Student: The surface this binder covers is a stretch of strands, with neighbouring loops and helical turns, on Female-specific histamine-binding protein 2.

The target sequence is: MKLLILSLALVLALSQVKGNQPDWADEAANGAHQDAWKSLKADVENVYYMVKATYKNDPVWGNDFTCVGVMANDVNEDEKSIQAEFLFMNNADTNMQFATEKVTAVKMYGYNRENAFRYETEDGQVFTDVIAYSDDNCDVIYVPGTDGNEEGYELWTTDYDNIPANCLNKFNEYAVGRETRDVFTSACLE

The starting design, a 66-residue minibinder, is: DDDEIAEILSRLPLSELKALLKAVRADHAAGRFPSDEDYERQLDIVKRAMYLRIVSELRERAERRQ

Backbone model:
């Protein structure tokens, strides 16, 4: 009992060391660019397109997904939630596909202000993604890969053909050493 | 024909298509559809119209930059 309790406590202490938390997850340093509720409400005003990603497969968007976009409706200020309409294509069906998800601004990594998105699908799947860096008309999103999905980064913009330099620079910085691919391109309009 | 209906609806502004989507969902929540299949068909028509509208607006934006 005593030896087992000590071993479990050591394992728990080691797992809570900052090794699971990205370096950019520092509210004092970066919180001004990580306001999830503000970013989520911007999806009501503009369609956002995923222009780059570091991973290929998603439980909702499928394998080798492309042409991903999102628009929002039904703002609930009290819950800090919206109804999100995703569009996407994948290797199983190159016709445009749709998914509806409830998206709620939530807190991750001990933040005092909501810095993350909790997605709920119509069939009850749940995912949480974190804002790494957000600015006007663009977001860099981190997918922790803790919900049965792939870990990686996404770059979203309101203009797929003109990526703001500040978000592109942050995406390249945070995604260093990872394979990057284009997701929404002019091919999506054909 | 559902494709023809979606094409016609796609001539509406995206803001109006989002309002229509919300209305279709509200009608479903209120039990105003005879079946879930009828609801899903109408929801699909509106979503397809929204996609067509997005593509149209992106193409127009691209042409203005030429």
């Amino acid at each position: 009992m005593k030896l087992l309790i000590l071993s479990l406590a050591l394992v728990l202490a080691l797992s809570q060391v900052k090794g699971n938390q990205p370096d950019w997850a520092d509210e004092a340093a970066n919180g001004a660019h990580q306001d999830a509720w503000k970013s989520l409400k911007a999806d009501v005003e503009n369609v956002y397109y995923m222009v780059k990603a570091t991973y290929k497969n998603d439980p909702v968007w499928g394998n080798d997904f492309t042409c991903v976009g999102v628009m929002a409706n039904d703002v609930n200020e009290d819950e800090k939630s919206i109804q999100a309409e995703f569009l996407f294509m994948n290797n199983a069906d190159t016709n445009m596909q749709f998914a509806t998800e409830k998206v709620t601004a939530v807190k991750m990594y001990g933040y005092n202000r909501e810095n993350a998105f909790r997605y709920e699908t119509e069939d009850g799947q749940v995912f949480t993604d974190v804002i790494a860096y957000s600015d006007d008309n663009c977001d860099v999103i981190y997918v922790p890969g803790t919900d049965g999905n792939e870990e990686g980064y996404e770059l979203w913009t309101t203009d797929y053909d003109n990526i703001p330099a500040n978000c592109l620079n942050k995406f390249n910085e945070y995604a260093v050493g990872r394979e990057t691919r284009d997701v929404f391109t002019s091919a999506c309009l054909e | 024909d559902d494709d023809e209906i979606a094409e016609i609806l796609s001539r509406l502004p995206l803001s109006e298509l989002k309002a229509l989507l919300k209305a279709v969902r509200a009608d479903h929540a209120a039990g105003r559809f005879p079946s879930d299949e009828d609801y899903e068909r109408q929801l699909d028509i509106v979503k397809r119209a929204m996609y067509l509208r997005i593509v149209s607006e992106l193409r127009e934006r691209a042409e203005r930059r030429q």

How do they meet?

Tutor: The binder's second helix faces a largely polar area around the target's Asn73, Asp74, Glu85 and Thr100. Its third helix crosses a hydrophobic area that includes the target's Tyr49, Met71, Phe98, Phe184 and Leu189. All structures and binding effects here are a model's predictions, with no experiment behind them. Each mutant is compared with the working design, meaning the best so far.

Student: What happens with the binder's Lys18 to Glu?

Tutor: The mutant is predicted to bind far worse. Lys18, in the second helix, hydrogen-bonds to the backbone of the target's Val44 and Ala72, and its own backbone bonds to the target's Asn73. With Glu, the binder cannot be placed reliably. A negative charge probably sits badly among backbone oxygens that favor a hydrogen-bond donor.

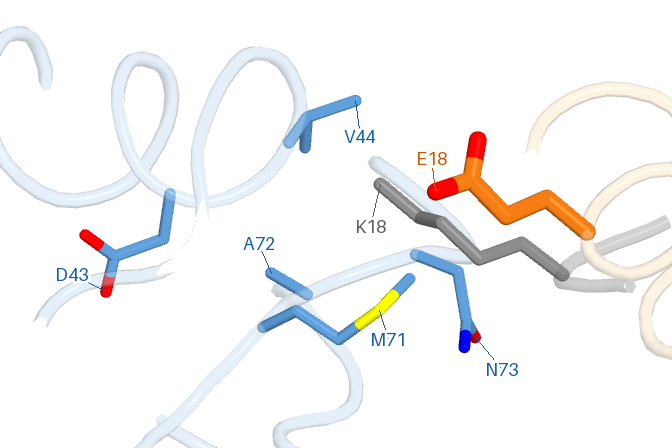
Lys18 to Glu, with the old side chain gray, the new one orange, and target residues including Val44, Ala72 and Asn73 blue. Only one of the repeated predictions is pictured each time, with dashes for its possible hydrogen bonds; some don't hold up in repeat predictions, and the text doesn't count them.

Student: And Pro13 to Glu together with Ser15 to Asn?

Tutor: Predicted affinity is about the same. Position 13, in a binder loop, has no lasting contact with the target as either residue. In the second helix, Ser15 has none either, and Asn15 only grazes the target's Val44, so there seems little to gain or lose.

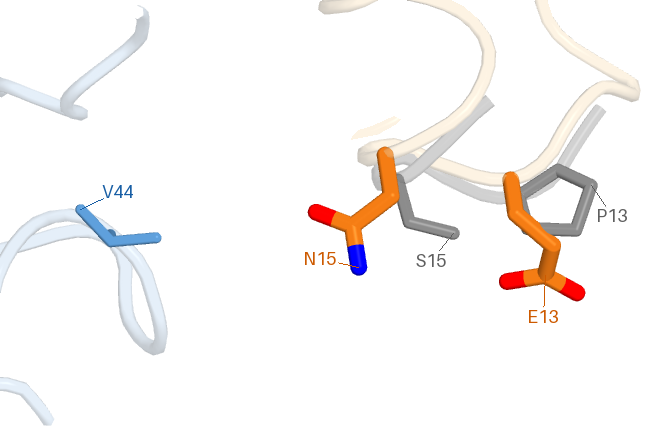
Pro13 to Glu and Ser15 to Asn, with the target's Val44.

Student: What about Leu14 to Ala with Leu58 to Met?

Tutor: The modelled interaction gets much weaker. Leu14, in the second helix, only brushes the target's Val47 and Met71, while Leu58, in the third, nestles among its Tyr49, Tyr160, Phe184 and Leu189. The mutant has no dependable bound arrangement. Disturbed hydrophobic packing is plausible, but the two mutations cannot be separated.

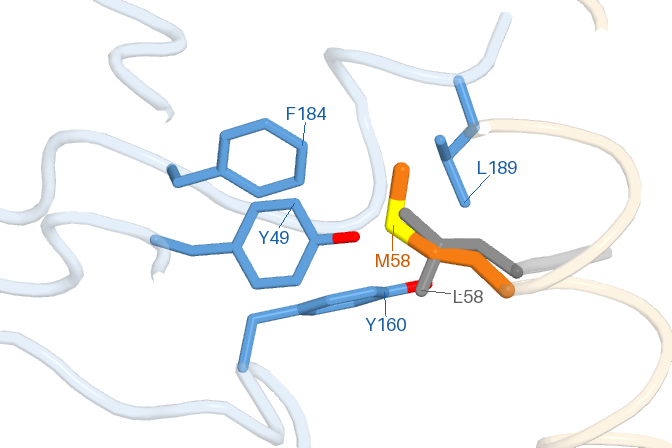
Leu58 to Met, with the target's Tyr49, Tyr160, Phe184 and Leu189.

Student: How does Arg25 to Asn fare?

Tutor: It is about level by the score. Arg25, in the second helix, forms a salt bridge with the target's Glu85 and a hydrogen bond with its Thr100, whereas Asn holds no steady contact. Perhaps arginine's bonds only just repay the cost of ordering a flexible side chain and stripping away its water.

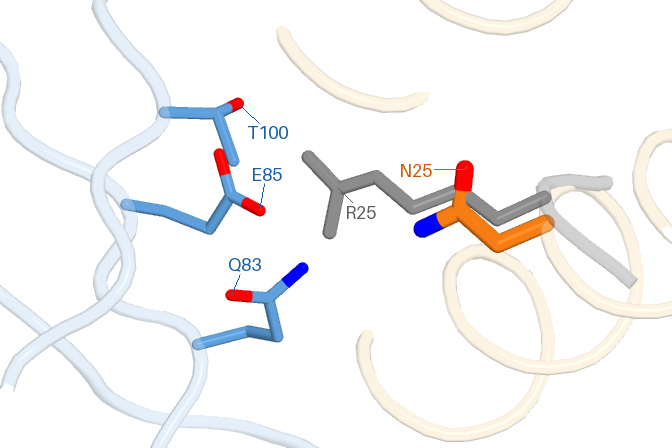
Arg25 to Asn, with the target's Gln83, Glu85 and Thr100.

Student: And Arg25 to Phe?

Tutor: Again, predicted binding hardly changes. The salt bridge and hydrogen bond give way to a glancing contact with the target's Glu85 and Thr100. A plain aromatic ring appears tolerated, though it has no polar group to offer them.

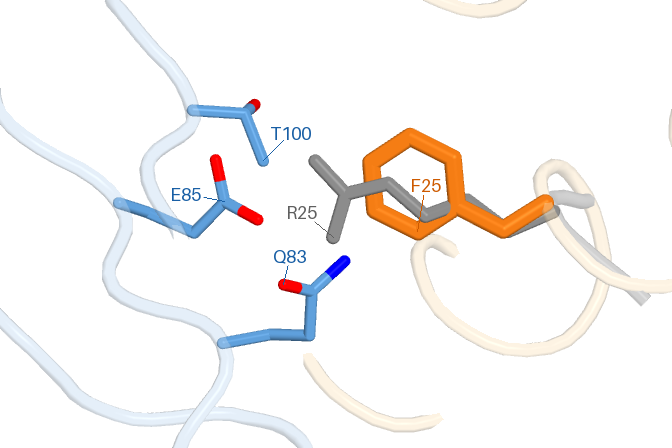
Arg25 to Phe, with the target's Gln83, Glu85 and Thr100.

Student: What does Lys18 to Met do?

Tutor: It leaves the modelled interaction about as strong. The hydrogen bonds to the target's Val44 and Ala72 disappear, but Met lies against its Met71, Ala72 and Asn73 and keeps the backbone bond to Asn73. Packing seems to compensate, so a positive charge looks dispensable here.

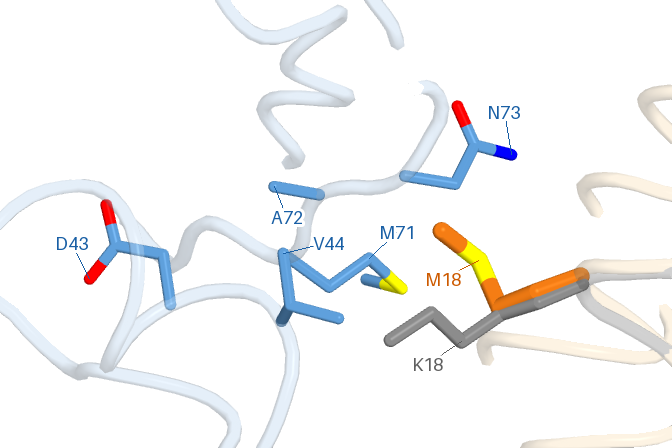
Lys18 to Met, with the target's Val44, Met71, Ala72 and Asn73.

Student: What of Lys22 to Gly with Arg65 to Tyr?

Tutor: That pair is expected to hurt. Lys22, in the second helix, loses its salt bridge to the target's Asp74, and Gly merely skims the neighbouring Asn73. Arg65, at the end of the third helix, loses its bridge to the target's Asp159, and Tyr finds no stable partner. Either loss could matter, as could glycine's tendency to loosen a helix.

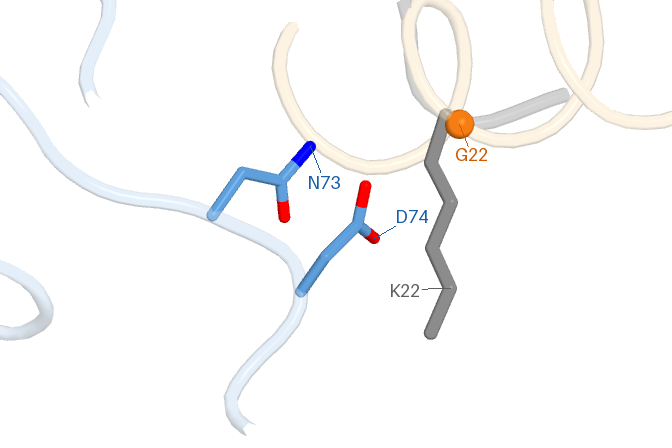
Lys22 to Gly, with the target's Asn73 and Asp74.

Student: And Leu58 to Gln?

Tutor: Predicted affinity is lower. Gln still rests on the target's Tyr160 and Leu189 but loses Tyr49 and Phe184, and the binder's Arg59 stops leaning on that same Leu189. A polar amide is probably a poor substitute for leucine in such a hydrophobic pocket.

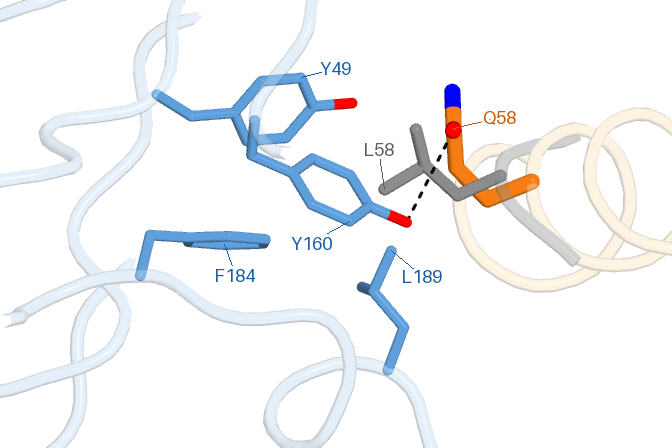
Leu58 to Gln, with the target's Tyr49, Tyr160, Phe184 and Leu189.

Student: What about Arg25 to Tyr with Leu43 to Arg?

Tutor: This mutant is predicted to bind better, and it becomes the working design with both mutations. Tyr25 gives up the salt bridge, but lies against the target's Glu85 and hydrogen-bonds to both Glu85 and Thr100. A rigid ring bearing a hydroxyl may suit this spot by combining packing with polar bonds. Position 43, in the binder's third helix, has no persistent target contact before or after, although a contribution from it cannot be excluded.

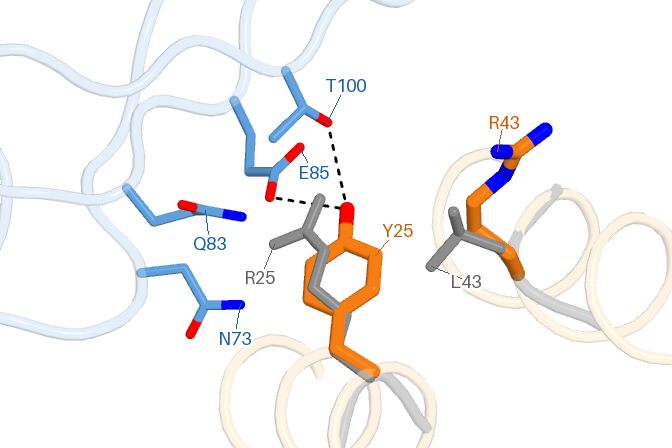
Arg25 to Tyr and Leu43 to Arg, with the target's Asn73, Gln83, Glu85 and Thr100.

Student: How does Tyr25 to Arg with Arg65 to Gln compare?

Tutor: It is far inferior by the score. Arg25 regains its salt bridge to the target's Glu85 and bonds to Thr100, but the ring's packing is gone. Gln65 loses the bridges that Arg65 makes in the working design to the target's Asp159 and Asp161. The binder's Arg61 also loses a hydrogen bond to the backbone of the target's Thr158. A new bridge from the binder's Arg43 to the target's Glu122 evidently does not compensate, and either mutation could be responsible.

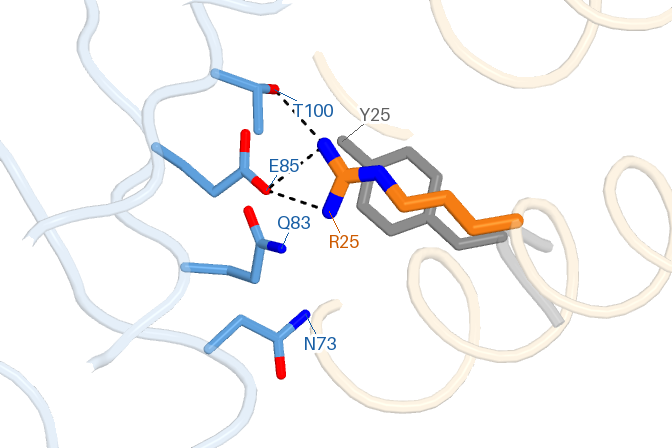
Tyr25 to Arg, with the target's Asn73, Gln83, Glu85 and Thr100.

Student: And Lys18 to Ala?

Tutor: The modelled interaction gets weaker. Lysine's hydrogen bonds and its contact with the target's Met71 vanish, leaving a faint touch on Asn73. Here too, the binder's Arg43 gains its bridge and Arg61 loses its backbone bond. Since Met is tolerated in the starting design and Glu is not, this position seems to need a long side chain without negative charge.

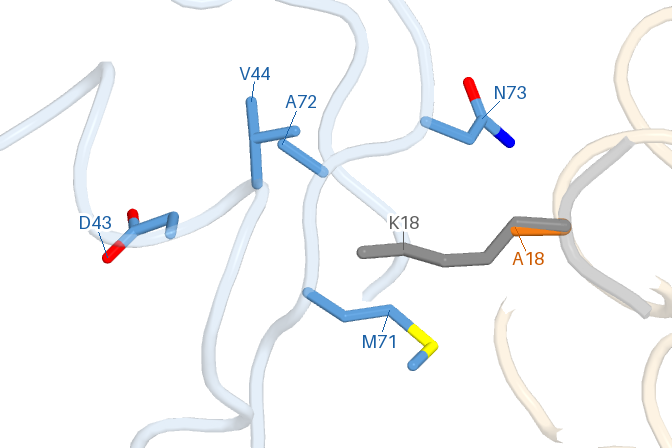
Lys18 to Ala, with the target's Val44, Met71, Ala72 and Asn73.

Student: What happens with Leu21 to Ser?

Tutor: The mutation is expected to hurt. Leu21, in the second helix, rests against the target's Glu85. Ser trades that for a hydrogen bond to the target's Asn73, and the binder's Arg43 again reaches the target's Glu122. Leucine's bulk, or its greater preference for a helix, may be worth more than those bonds.

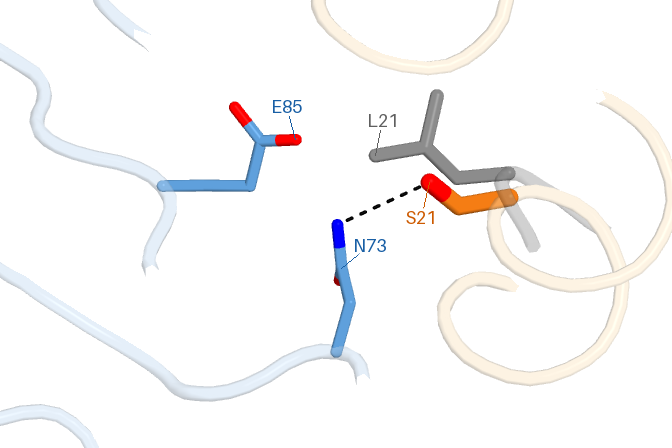
Leu21 to Ser, with the target's Asn73 and Glu85.

Student: And Tyr25 to Leu?

Tutor: It is predicted to bind worse. Leu cannot make tyrosine's hydrogen bonds to the target's Glu85 and Thr100, and it scarcely reaches Gln83 and Glu85. Because the binder's Arg43 stays in place, this comparison indicates that Tyr25 itself contributes.

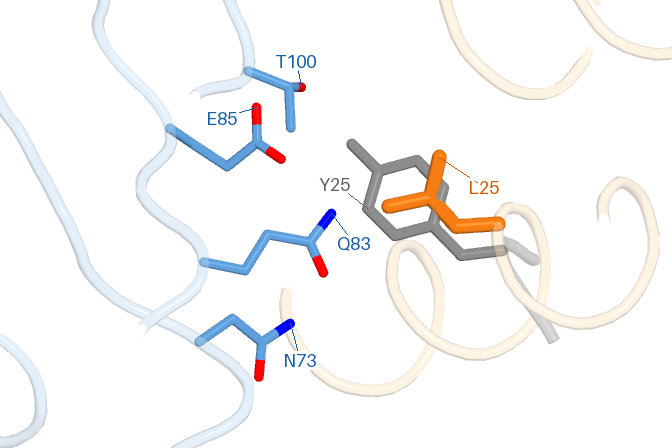
Tyr25 to Leu, with the target's Gln83, Glu85 and Thr100.

Student: What does Met50 to Glu do?

Tutor: Predicted affinity is far lower. Met50, in the third helix, lies against the target's Met71, and with Glu no trustworthy complex emerges. The likely cause is the cost of burying a charge against a nonpolar side chain.

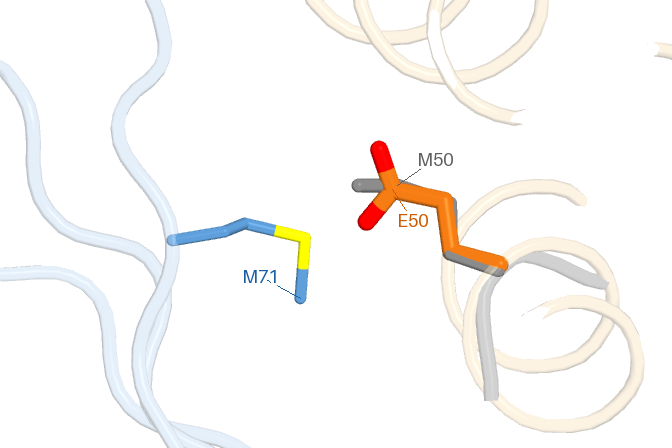
Met50 to Glu, laid onto the working design's pose, with the target's Met71.

Student: How about Leu21 to Asn with Arg65 to Met?

Tutor: By the score, this mutant is inferior. Asn21 sits against the target's Asn73 and hydrogen-bonds to it and to Glu85, while Met65 loses the bridges to the target's Asp159 and Asp161. The binder's Tyr25 shifts its packing from Glu85 to Thr100, and its Arg61 loses the backbone bond. The extra hydrogen bonds apparently fall short of the losses, though neither mutation can be singled out.

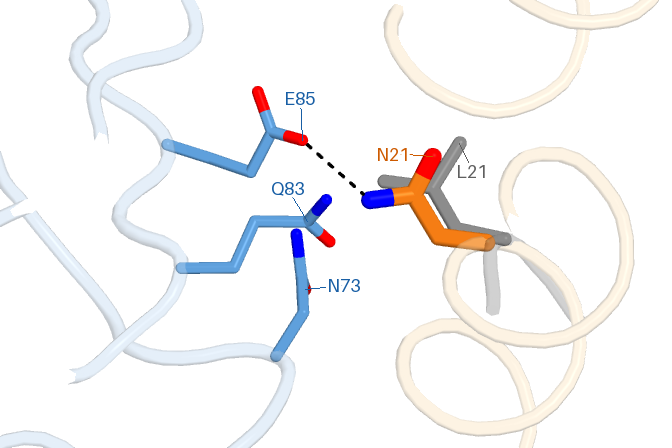
Leu21 to Asn, with the target's Asn73, Gln83 and Glu85.

Student: And Tyr51 to Trp?

Tutor: The modelled interaction gets stronger, so Trp51 joins the working design. Just before this mutation, Tyr51, in the third helix, contacts the target's Met96 and Phe98. Trp keeps both and also reaches its Leu87 and Phe184. The larger ring probably fills this broad hydrophobic patch more completely.

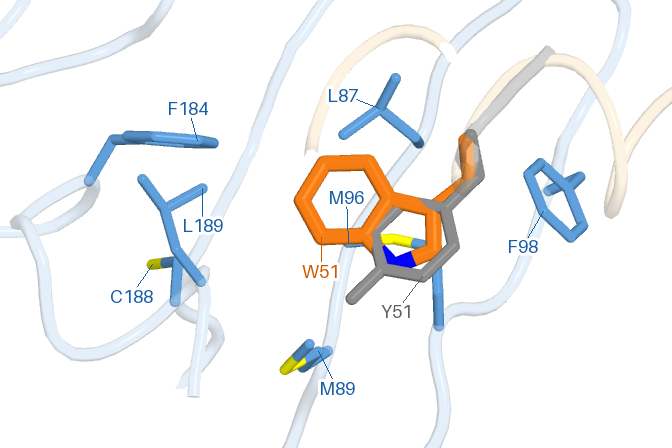
Tyr51 to Trp, with the target's Leu87, Met96, Phe98 and Phe184.

Student: What about Leu58 to Phe?

Tutor: That is expected to hurt a great deal. Phe retains the target's Tyr49, Tyr160 and Leu189 but loses Phe184. Elsewhere, the binder's Ile54 parts from the target's Met71, its Val55 parts from Leu189, and its Lys18 loses the backbone bond to Asn73. The binder's Leu21 and Trp51 do gain contacts, with the target's Asn73 and Leu189 respectively. Such scattered changes suggest that the ring is too bulky for the pocket and shifts the whole binder.

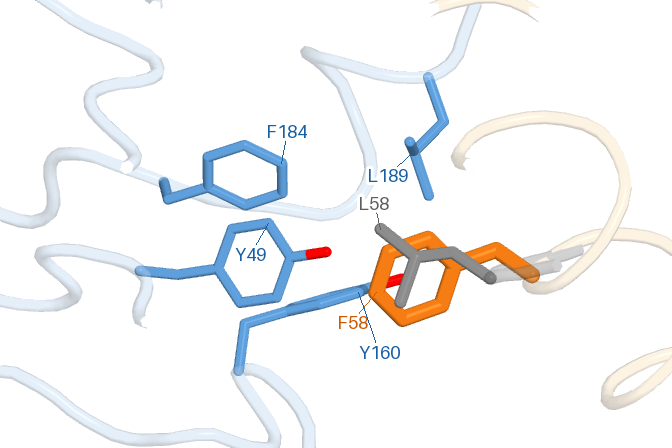
Leu58 to Phe, with the target's Tyr49, Tyr160, Phe184 and Leu189.

Student: Which design comes out best overall?

Tutor: The one carrying Arg25 to Tyr, Leu43 to Arg and Tyr51 to Trp. It is predicted to bind far better than the start, and its interface is modelled with confidence.

Its sequence is: DDDEIAEILSRLPLSELKALLKAVYADHAAGRFPSDEDYERQRDIVKRAMWLRIVSELRERAERRQ

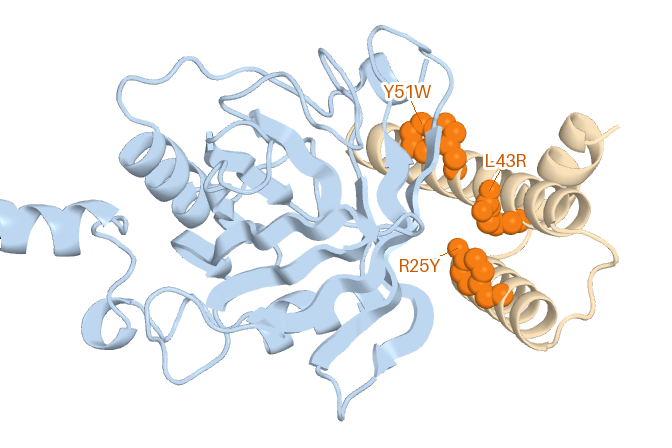
The whole final complex, with the target pale blue, the binder pale orange, and the changed side chains Tyr25, Arg43 and Trp51 as orange spheres.

Student: So what does this target want from a binder?

Tutor: The predictions favor a closely fitted hydrophobic face on the binder's third helix. That means Met50 against the target's Met71, a large aromatic Trp51 over its Leu87, Met96, Phe98 and Phe184, and Leu58 in the pocket beside its Tyr49 and Tyr160. The binder's Ile54 and Val55 complete that face, and its Lys47 bridges to the target's Glu85, though no mutant probes them.

On the second helix, they favor a long Lys or Met at position 18, leucine at 21, and a tyrosine at 25 that bonds to the target's Glu85 and Thr100. Keeping the binder's Lys22 and Arg65 opposite the target's Asp74 and Asp159 looks prudent, although that evidence comes only from paired mutations.

They disfavor negative charge at binder positions 18 and 50, a very short side chain at 18, a small polar one at 21, and either a polar amide or a bulky ring at 58.